The target is a bacterial HTH hxlR-type domain-containing protein.

Target sequence: MEVMGGKWKSCIIQELSLGAKRPSELHRLFEEASPRVINQQLKELEMHGIVKKKIFSELPPHSEYSITETGKSLLPIIEQLEEWGDHFRPTMKKLLDMEDEIQS

Starting binder sequence: SNKEILAALIEMLRRAKRRLKEAKSPEEAEAIRKRINAILLLMHFYTESEEAKRKLDAAIKKIEAGGDDDLTDEELEEIVRALQ

The predicted pose of the binder on its target:
């Protein structure tokens, strides 16, 4: 698991797979990054359809982010890729076989 | 490391593009296009290259537009070069 550089996106969608979260919850989970960095990552994920933002009009109003079906489809691949990159020993065949399951 | 992850994604992209050329039905081609889109999104996750991100954004937008315009061999190689 890496938090160096631009890896916040994978960490964010992994957390959102556990349930919708407010930006403040993500800011607390990822204290190494400024809230502005995390918010920019969320904006980019939303632009690519990986997460969605829901605004609740209850008083006080608040927003939550949740993972989309597109985002969920990336998670198994991300997990295999990160395991492969950390250990380097898993065969490329395993990653290629998972290629056919991306859309499910 | 990110370099190892990107190398795997490059191989996945090359294979998917070859399979798209060999697709035998519109349904198979569409499934492969969705796979290519996912691979491009993941490349965007792991690269720190701004040149690569620009090329990936263009390719993603092209695929998401839903036309028959598939990623060309030249576009694929430009992305690969920028990732390396």
């Amino acid at each position: 698991m890496e938090v160096m550089g631009g890896k916040w996106k994978s960490c964010i969608i992994q957390e959102l797979s556990l349930g919708a979260k407010r930006p403040s919850e993500l800011h607390r989970l990822f204290e190494e990054a400024s809230p502005r960095v995390i918010n920019q990552q969320l904006k980019e994920l939303e632009m690519h359809g990986i997460v969605k933002k829901k605004i609740f009009s209850e008083l006080p109003p608040h927003s939550e982010y949740s993972i989309t079906e597109t985002g969920k489809s990336l998670l198994p691949i991300i997990e295999q890729l990160e395991e492969w990159g950390d250990h380097f020993r898993p065969t490329m065949k395993k990653l290629l076989d998972m290629e056919d399951e991306i859309q499910s | 490391s990110n370099k190892e992850i990107l190398a795997a994604l490059i191989e996945m992209l090359r294979r998917a593009k070859r399979r798209l050329k060999e697709a035998k039905s519109p349904e198979e081609a569409e499934a492969i296009r969705k796979r290519i889109n996912a691979i491009l999104l993941l490349m965007h996750f792991y690269t720190e290259s701004e040149e690569a991100k620009r090329k990936l954004d263009a390719a993603i937008k092209k695929i998401e537009a839903g036309g028959d315009d598939d990623l060309t061999d030249e576009e694929l190689e430009e992305i690969v070069r920028a990732l390396q």

All structures and outcomes described here come from computed predictions of the interface, and no affinity has been measured.

## Mutant 1: Y46F

The starting design serves as the first template, the best design so far against which a mutant is compared. Its Y46, on helix 2, only grazes target K7, S10, I78, L81 and E82. Y46F leaves predicted binding essentially unchanged, and the template is retained. F46 packs against target I78, L81 and E82, while neighbouring contacts are both gained and lost. The tyrosine hydroxyl appears to contribute little in this pose.

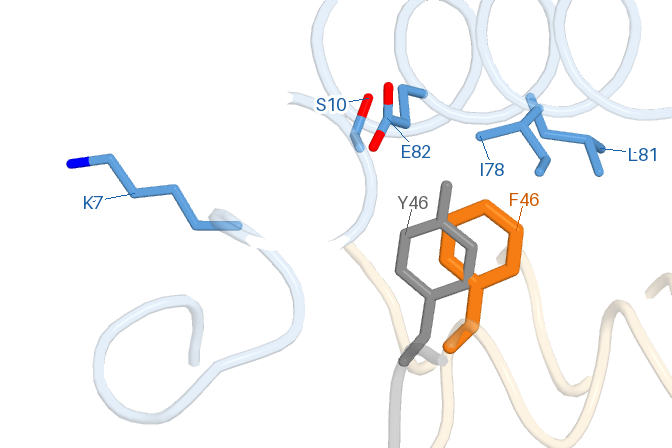
Y46F, with the old side chain in gray, the new one in orange and target K7, S10, I78, L81 and E82 in blue. Throughout, dashed lines are the polar contacts of just the one model drawn; some don't hold up in repeat predictions, and the text doesn't count them.

## Mutant 2: F45N

Binder F45, on helix 2, rests against target K9, L45, I50 and L74. The F45N mutant is a poorer predicted binder, and no reliable pose emerges. A small polar amide probably cannot replace an aromatic ring on this largely hydrophobic patch.

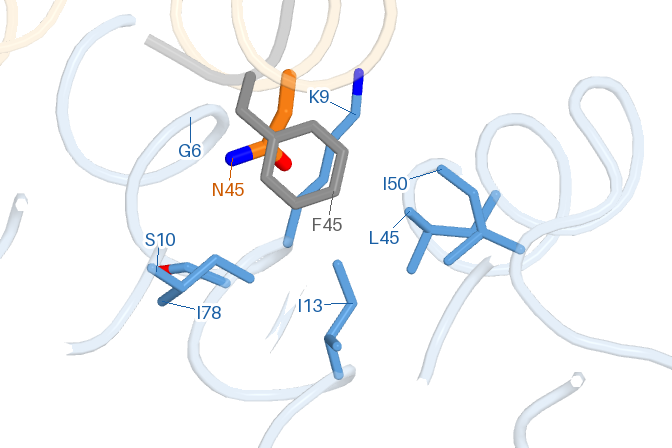
F45N with target K9, I13, L45 and I50 among the surrounding residues.

## Mutant 3: L42Q

L42, about one helical turn earlier, contacts target L74, I77 and I78. L42Q is expected to reduce affinity. The mutant cannot be placed on the target with confidence, plausibly because these aliphatic residues offer no hydrogen-bond partners to a buried glutamine.

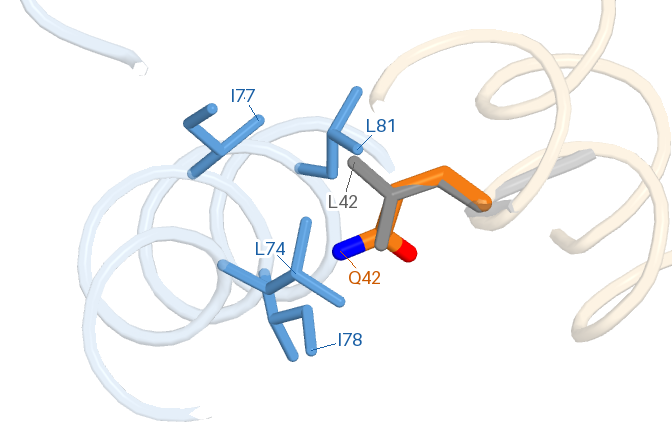
L42Q overlaid on the template's pose, with target L74, I77, I78 and L81.

## Mutant 4: R35I

R35, also on helix 2 of the binder, has no consistent contact with the target. R35I is predicted to diminish binding and leaves the pose uncertain. The template's contacts do not explain this result.

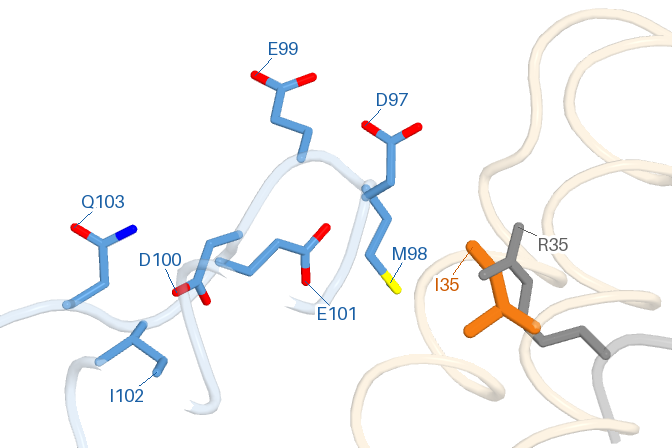
R35I and the target segment from D97 to Q103.

## Mutant 5: A8W

On helix 1, binder A8 lies against target W84. With A8W, expected affinity stays about the same, so the mutation is not adopted. W8 also packs on W84, and the pose shifts, adding hydrogen bonds from binder Y46 to target S10 and from binder D57 to target H48. The site seems to accommodate a large ring without rewarding it.

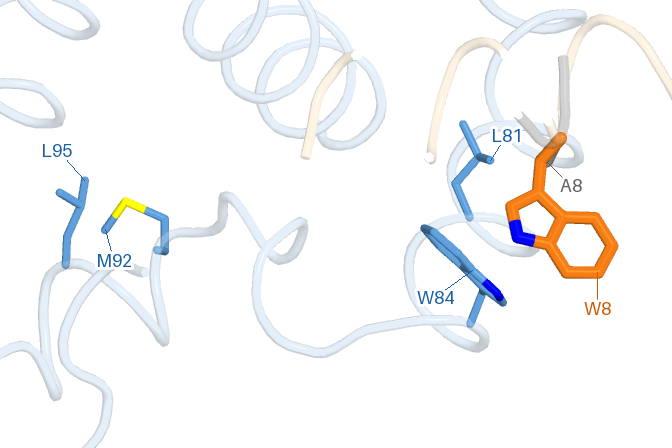
A8W beside target L81, W84, M92 and L95.

## Mutant 6: A31H

Binder A31, on helix 2, makes no lasting contact with the target. The A31H mutant is neither a better nor a poorer predicted binder, and the template stands. H31 likewise stays clear. Elsewhere, binder D57 hydrogen-bonds to target H48, and binder K53 forms a salt bridge with target E44 while approaching the like charge of K9, with no net benefit.

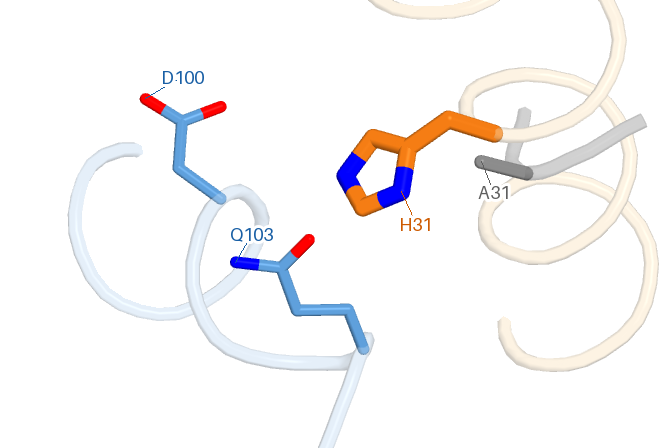
A31H with target D100 and Q103.

## Mutant 7: E4R

E4, near the start of binder helix 1, brushes target W84, G85 and F88. The charge reversal E4R is predicted to boost binding greatly, and this mutant becomes the template.

R4 itself has no steady partner. Instead the pose shifts, so that binder A38 packs on target L74 and binder Y46 hydrogen-bonds to target S10. Removing a negative charge near target D86 may allow a more favorable placement. The contacts alone do not account for the gain, since the same S10 bond appears with A8W to no advantage.

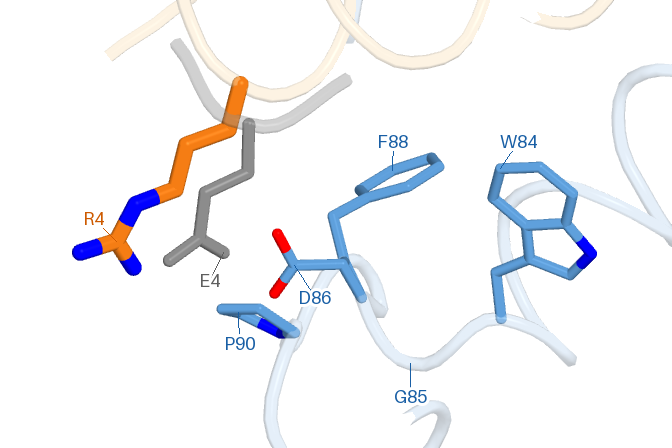
E4R near target W84, G85, D86, F88 and P90.

## Mutant 8: I39Q

In the E4R template, I39 on helix 2 packs against target I77. Introducing I39Q gives a poorer predicted binder. Q39 makes only glancing contact with I77, and binder F45 loses its contact with target L74. A polar side chain is probably a weaker match for I77 than the branched hydrocarbon it replaces.

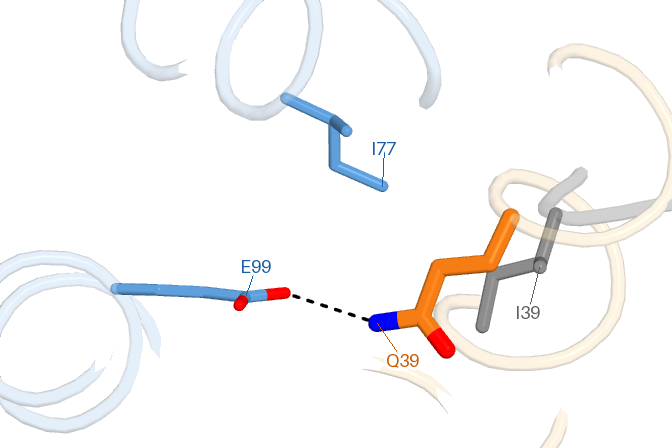
I39Q with target I77 and E99.

## Mutant 9: R15W

Binder R15 sits on helix 1 without a persistent target contact. R15W is expected to reduce affinity sharply, and no dependable pose is found. No lost contact explains this, although the arginine might matter through its charge or its support of the binder's fold.

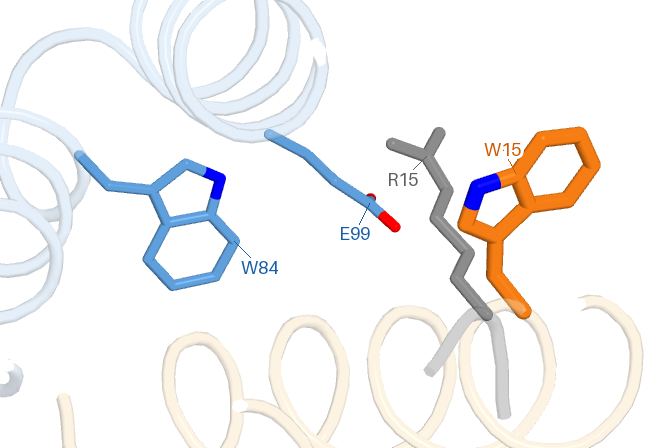
R15W with target W84 and E99.

## Mutant 10: L42M

Binder L42 still packs against target L74, I77 and I78 in the E4R template. L42M is expected to enhance affinity and is carried forward, making E4R+L42M the template. M42 keeps the same partners, although binder A38 no longer reaches target L74. Methionine is flexible and, unlike the glutamine tried here, hydrophobic, so it may fit this aliphatic surface more closely than leucine does.

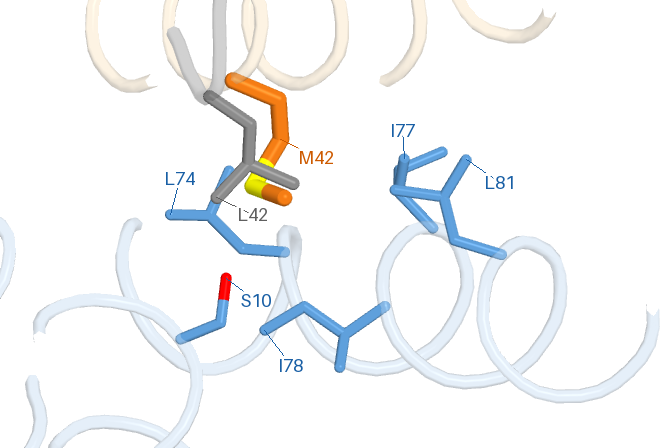
L42M among target S10, L74, I77, I78 and L81.

## Mutant 11: Y46F

In the current template, binder Y46 packs on target G6, K7 and F88 and hydrogen-bonds to S10 and the backbone of G6. On this background, Y46F yields a much poorer predicted binder with no well-defined pose. Phenylalanine keeps the ring but lacks the hydroxyl, which now appears to anchor the residue. The same mutation is neutral in the starting design, where those bonds are absent, suggesting that the hydroxyl's value depends on the pose.

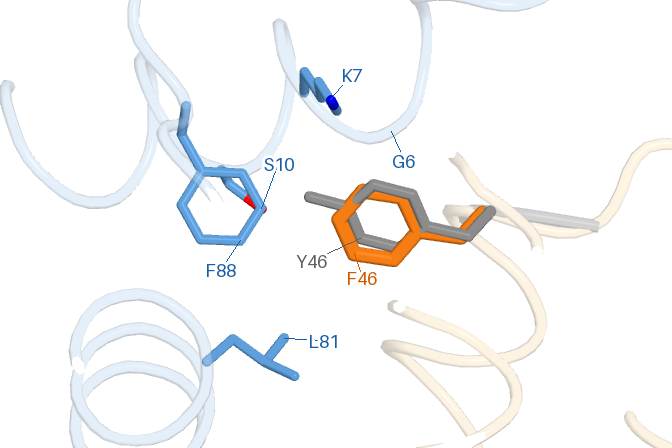
Y46F overlaid on the template's pose, with target G6, K7, S10, L81 and F88.

## Mutant 12: I39Q

Binder I39 remains against target I77 in the E4R+L42M template. Here I39Q is predicted to diminish binding, as it does on the earlier background. This time Q39 maintains its packing on I77, so a lost contact is not the explanation. The likelier cost is that of placing a polar amide against a nonpolar side chain.

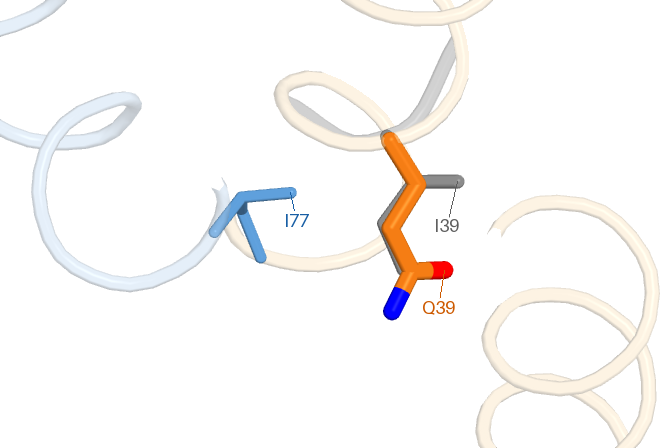
I39Q next to target I77.

## Mutant 13: R35M

Binder R35 now lies along target I77 and hydrogen-bonds to Q80. Expected affinity is greatly reduced by R35M. M35 holds no stable contact with the target. Arginine seems suited to this site because its aliphatic stem can cover I77 while its charged tip reaches Q80. The earlier R35I result, obtained without those contacts in the template, hints that it contributes in some further way.

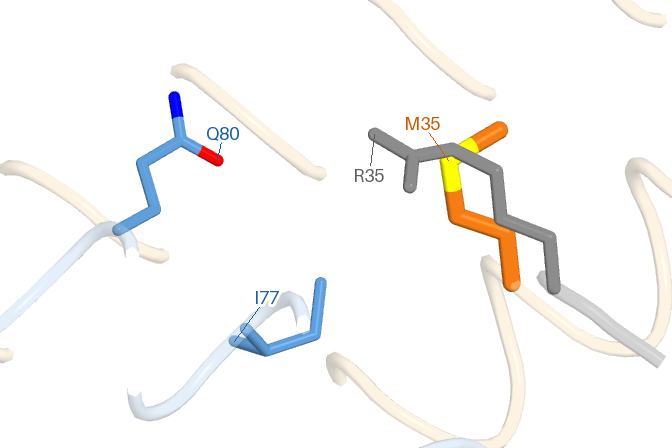
R35M with target I77 and Q80.

## Mutant 14: F45E

Binder F45 continues to occupy the patch formed by target K9, L45, I50 and L74. F45E is predicted to diminish binding severely, and the mutant has no trustworthy pose. Although glutamate could in principle pair with K9, burying a carboxylate among the hydrophobic residues probably costs more than that pairing would return.

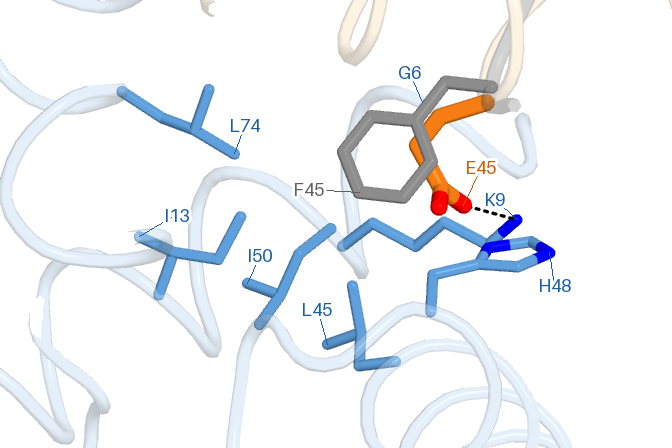
F45E with target K9, I13, L45, H48, I50 and L74 among the residues shown.

## Mutant 15: A38L

A38, on binder helix 2, sits against target S73. The A38L mutant is a poorer predicted binder. L38 touches both S73 and L74, but binder R35 and I39 lose their packing on target I77, and binder L41 loses its packing on target L74. The larger side chain probably holds the helix away from the target, gaining local contact at its neighbours' expense.

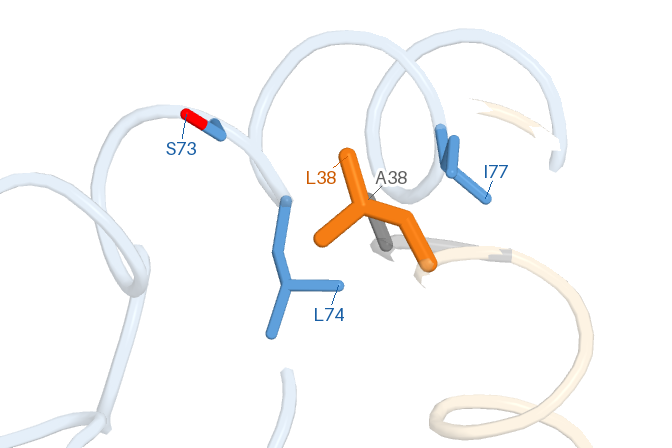
A38L against target S73, L74 and I77.

## Mutant 16: F45Q

F45Q places a neutral amide where the binder's ring meets target K9, L45, I50 and L74. It is expected to reduce affinity substantially. Q45 hydrogen-bonds to target K9 and H48 and packs on H48 and I50, but gives up target L45 and L74. Binder A38, L41 and H44 gain contacts, while binder I5 leaves target L81. Together with F45N and F45E, this suggests that polar interactions do not compensate for the ring's hydrophobic packing.

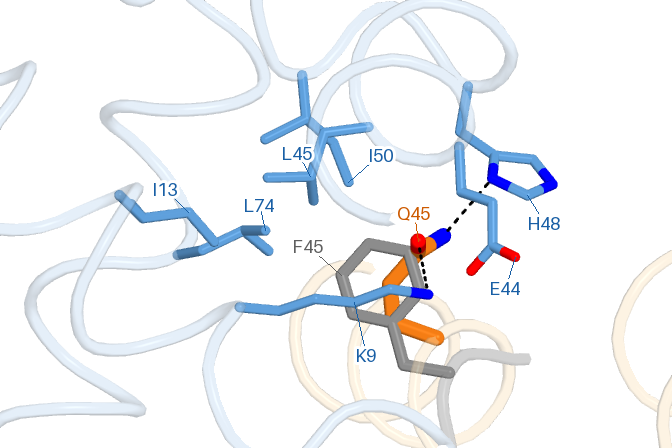
F45Q with target K9, L45, H48, I50 and L74 among its neighbours.

## Mutant 17: N2Y

N2, at the beginning of binder helix 1, only skims target V3. N2Y has no appreciable effect on predicted binding and is not retained. Y2 lightly touches target M4 and K7, while binder Y46 loses its packing on K7. The position appears too peripheral for the added ring to matter.

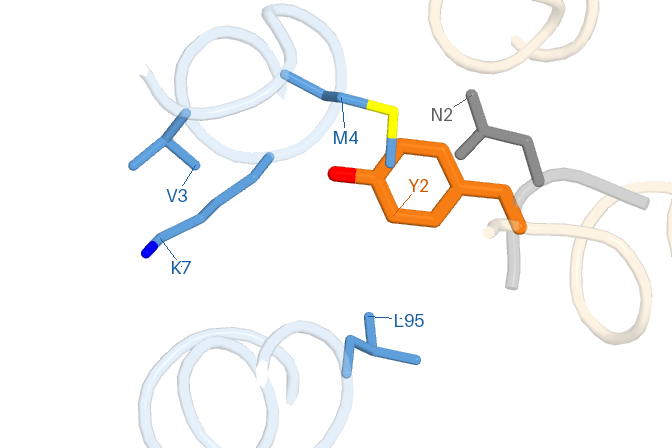
N2Y near target V3, M4, K7 and L95.

## Mutant 18: I39K

I39K puts a positive charge at the binder position that covers target I77. The result is a far poorer predicted binder, for which no convincing pose is obtained. As with glutamine, a polar group seems ill suited to this nonpolar contact, and the greater cost of desolvating a charge may explain the larger loss.

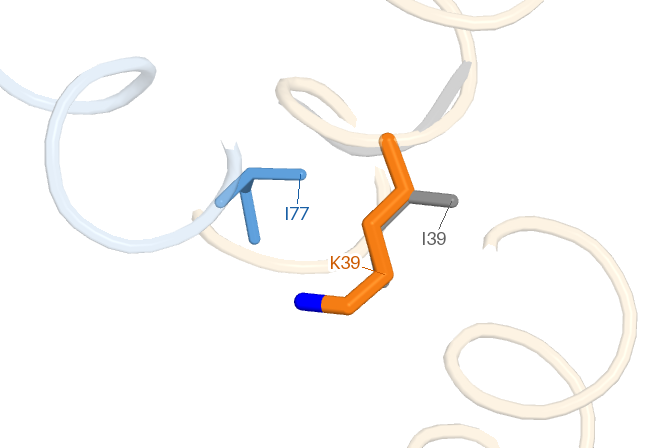
I39K overlaid on the template's pose, with target I77.

## Mutant 19: I5L

On binder helix 1, I5 packs against target L81 and D86. The conservative mutation I5L is predicted to diminish binding. L5 keeps L81 but exchanges D86 for F88, and binder Y46 loses its packing on target K7. Since both side chains are hydrophobic and equal in size, the difference probably lies in shape, with isoleucine's branching fitting the site better.

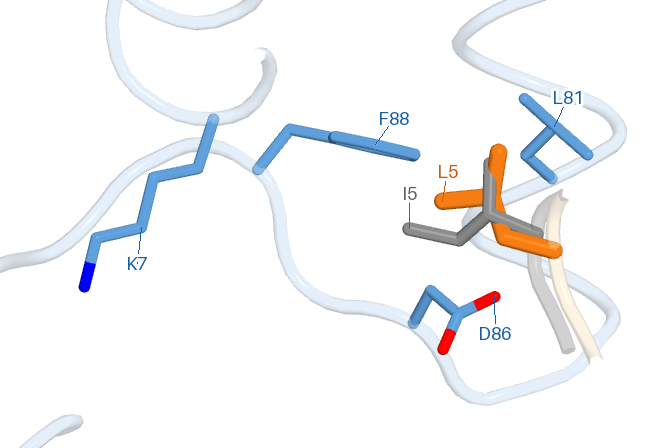
I5L with target K7, L81, D86 and F88.

## What the target favors

The best design overall is E4R+L42M, a far better predicted binder than the starting design, with a confidently modelled interface.

Final binder sequence: SNKRILAALIEMLRRAKRRLKEAKSPEEAEAIRKRINAILLMMHFYTESEEAKRKLDAAIKKIEAGGDDDLTDEELEEIVRALQ

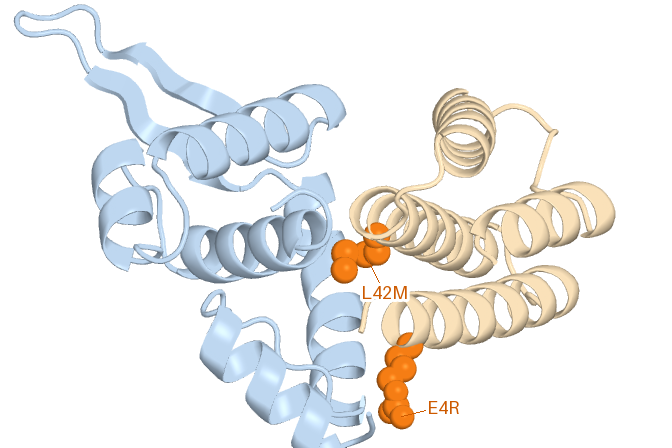
The final complex, with the target in pale blue, the binder in pale orange and the side chains that differ from the starting design as orange spheres.

The predictions favor a hydrophobic core carried by binder helix 2. Phenylalanine at position 45 covers target K9, L45, I50 and L74, methionine at 42 is preferred to leucine against target L74, I77 and I78, and isoleucine at 39 covers target I77. Position 38, facing target S73, does better with alanine than with leucine. Around this core, the favored residues combine packing with hydrogen bonding: binder R35 reaches target I77 and Q80, and binder Y46 engages target G6 and S10.

On helix 1, the predictions prefer isoleucine at position 5 against target L81 and D86, and arginine over glutamate at 4, although R4 makes no steady contact. Binder A8, L9 and M12 extend the packing over target Q80, L81 and W84, while L41 on helix 2 meets target H48 and L74. Of these, only A8 is tested, and enlarging it brings no predicted gain, as is also true at positions 2 and 31.

The changes to avoid, according to the predictions, are polar or charged residues at binder positions 39, 42 and 45, added bulk at 38, loss of the Y46 hydroxyl once it has partners, and hydrophobic replacements for R15 or R35.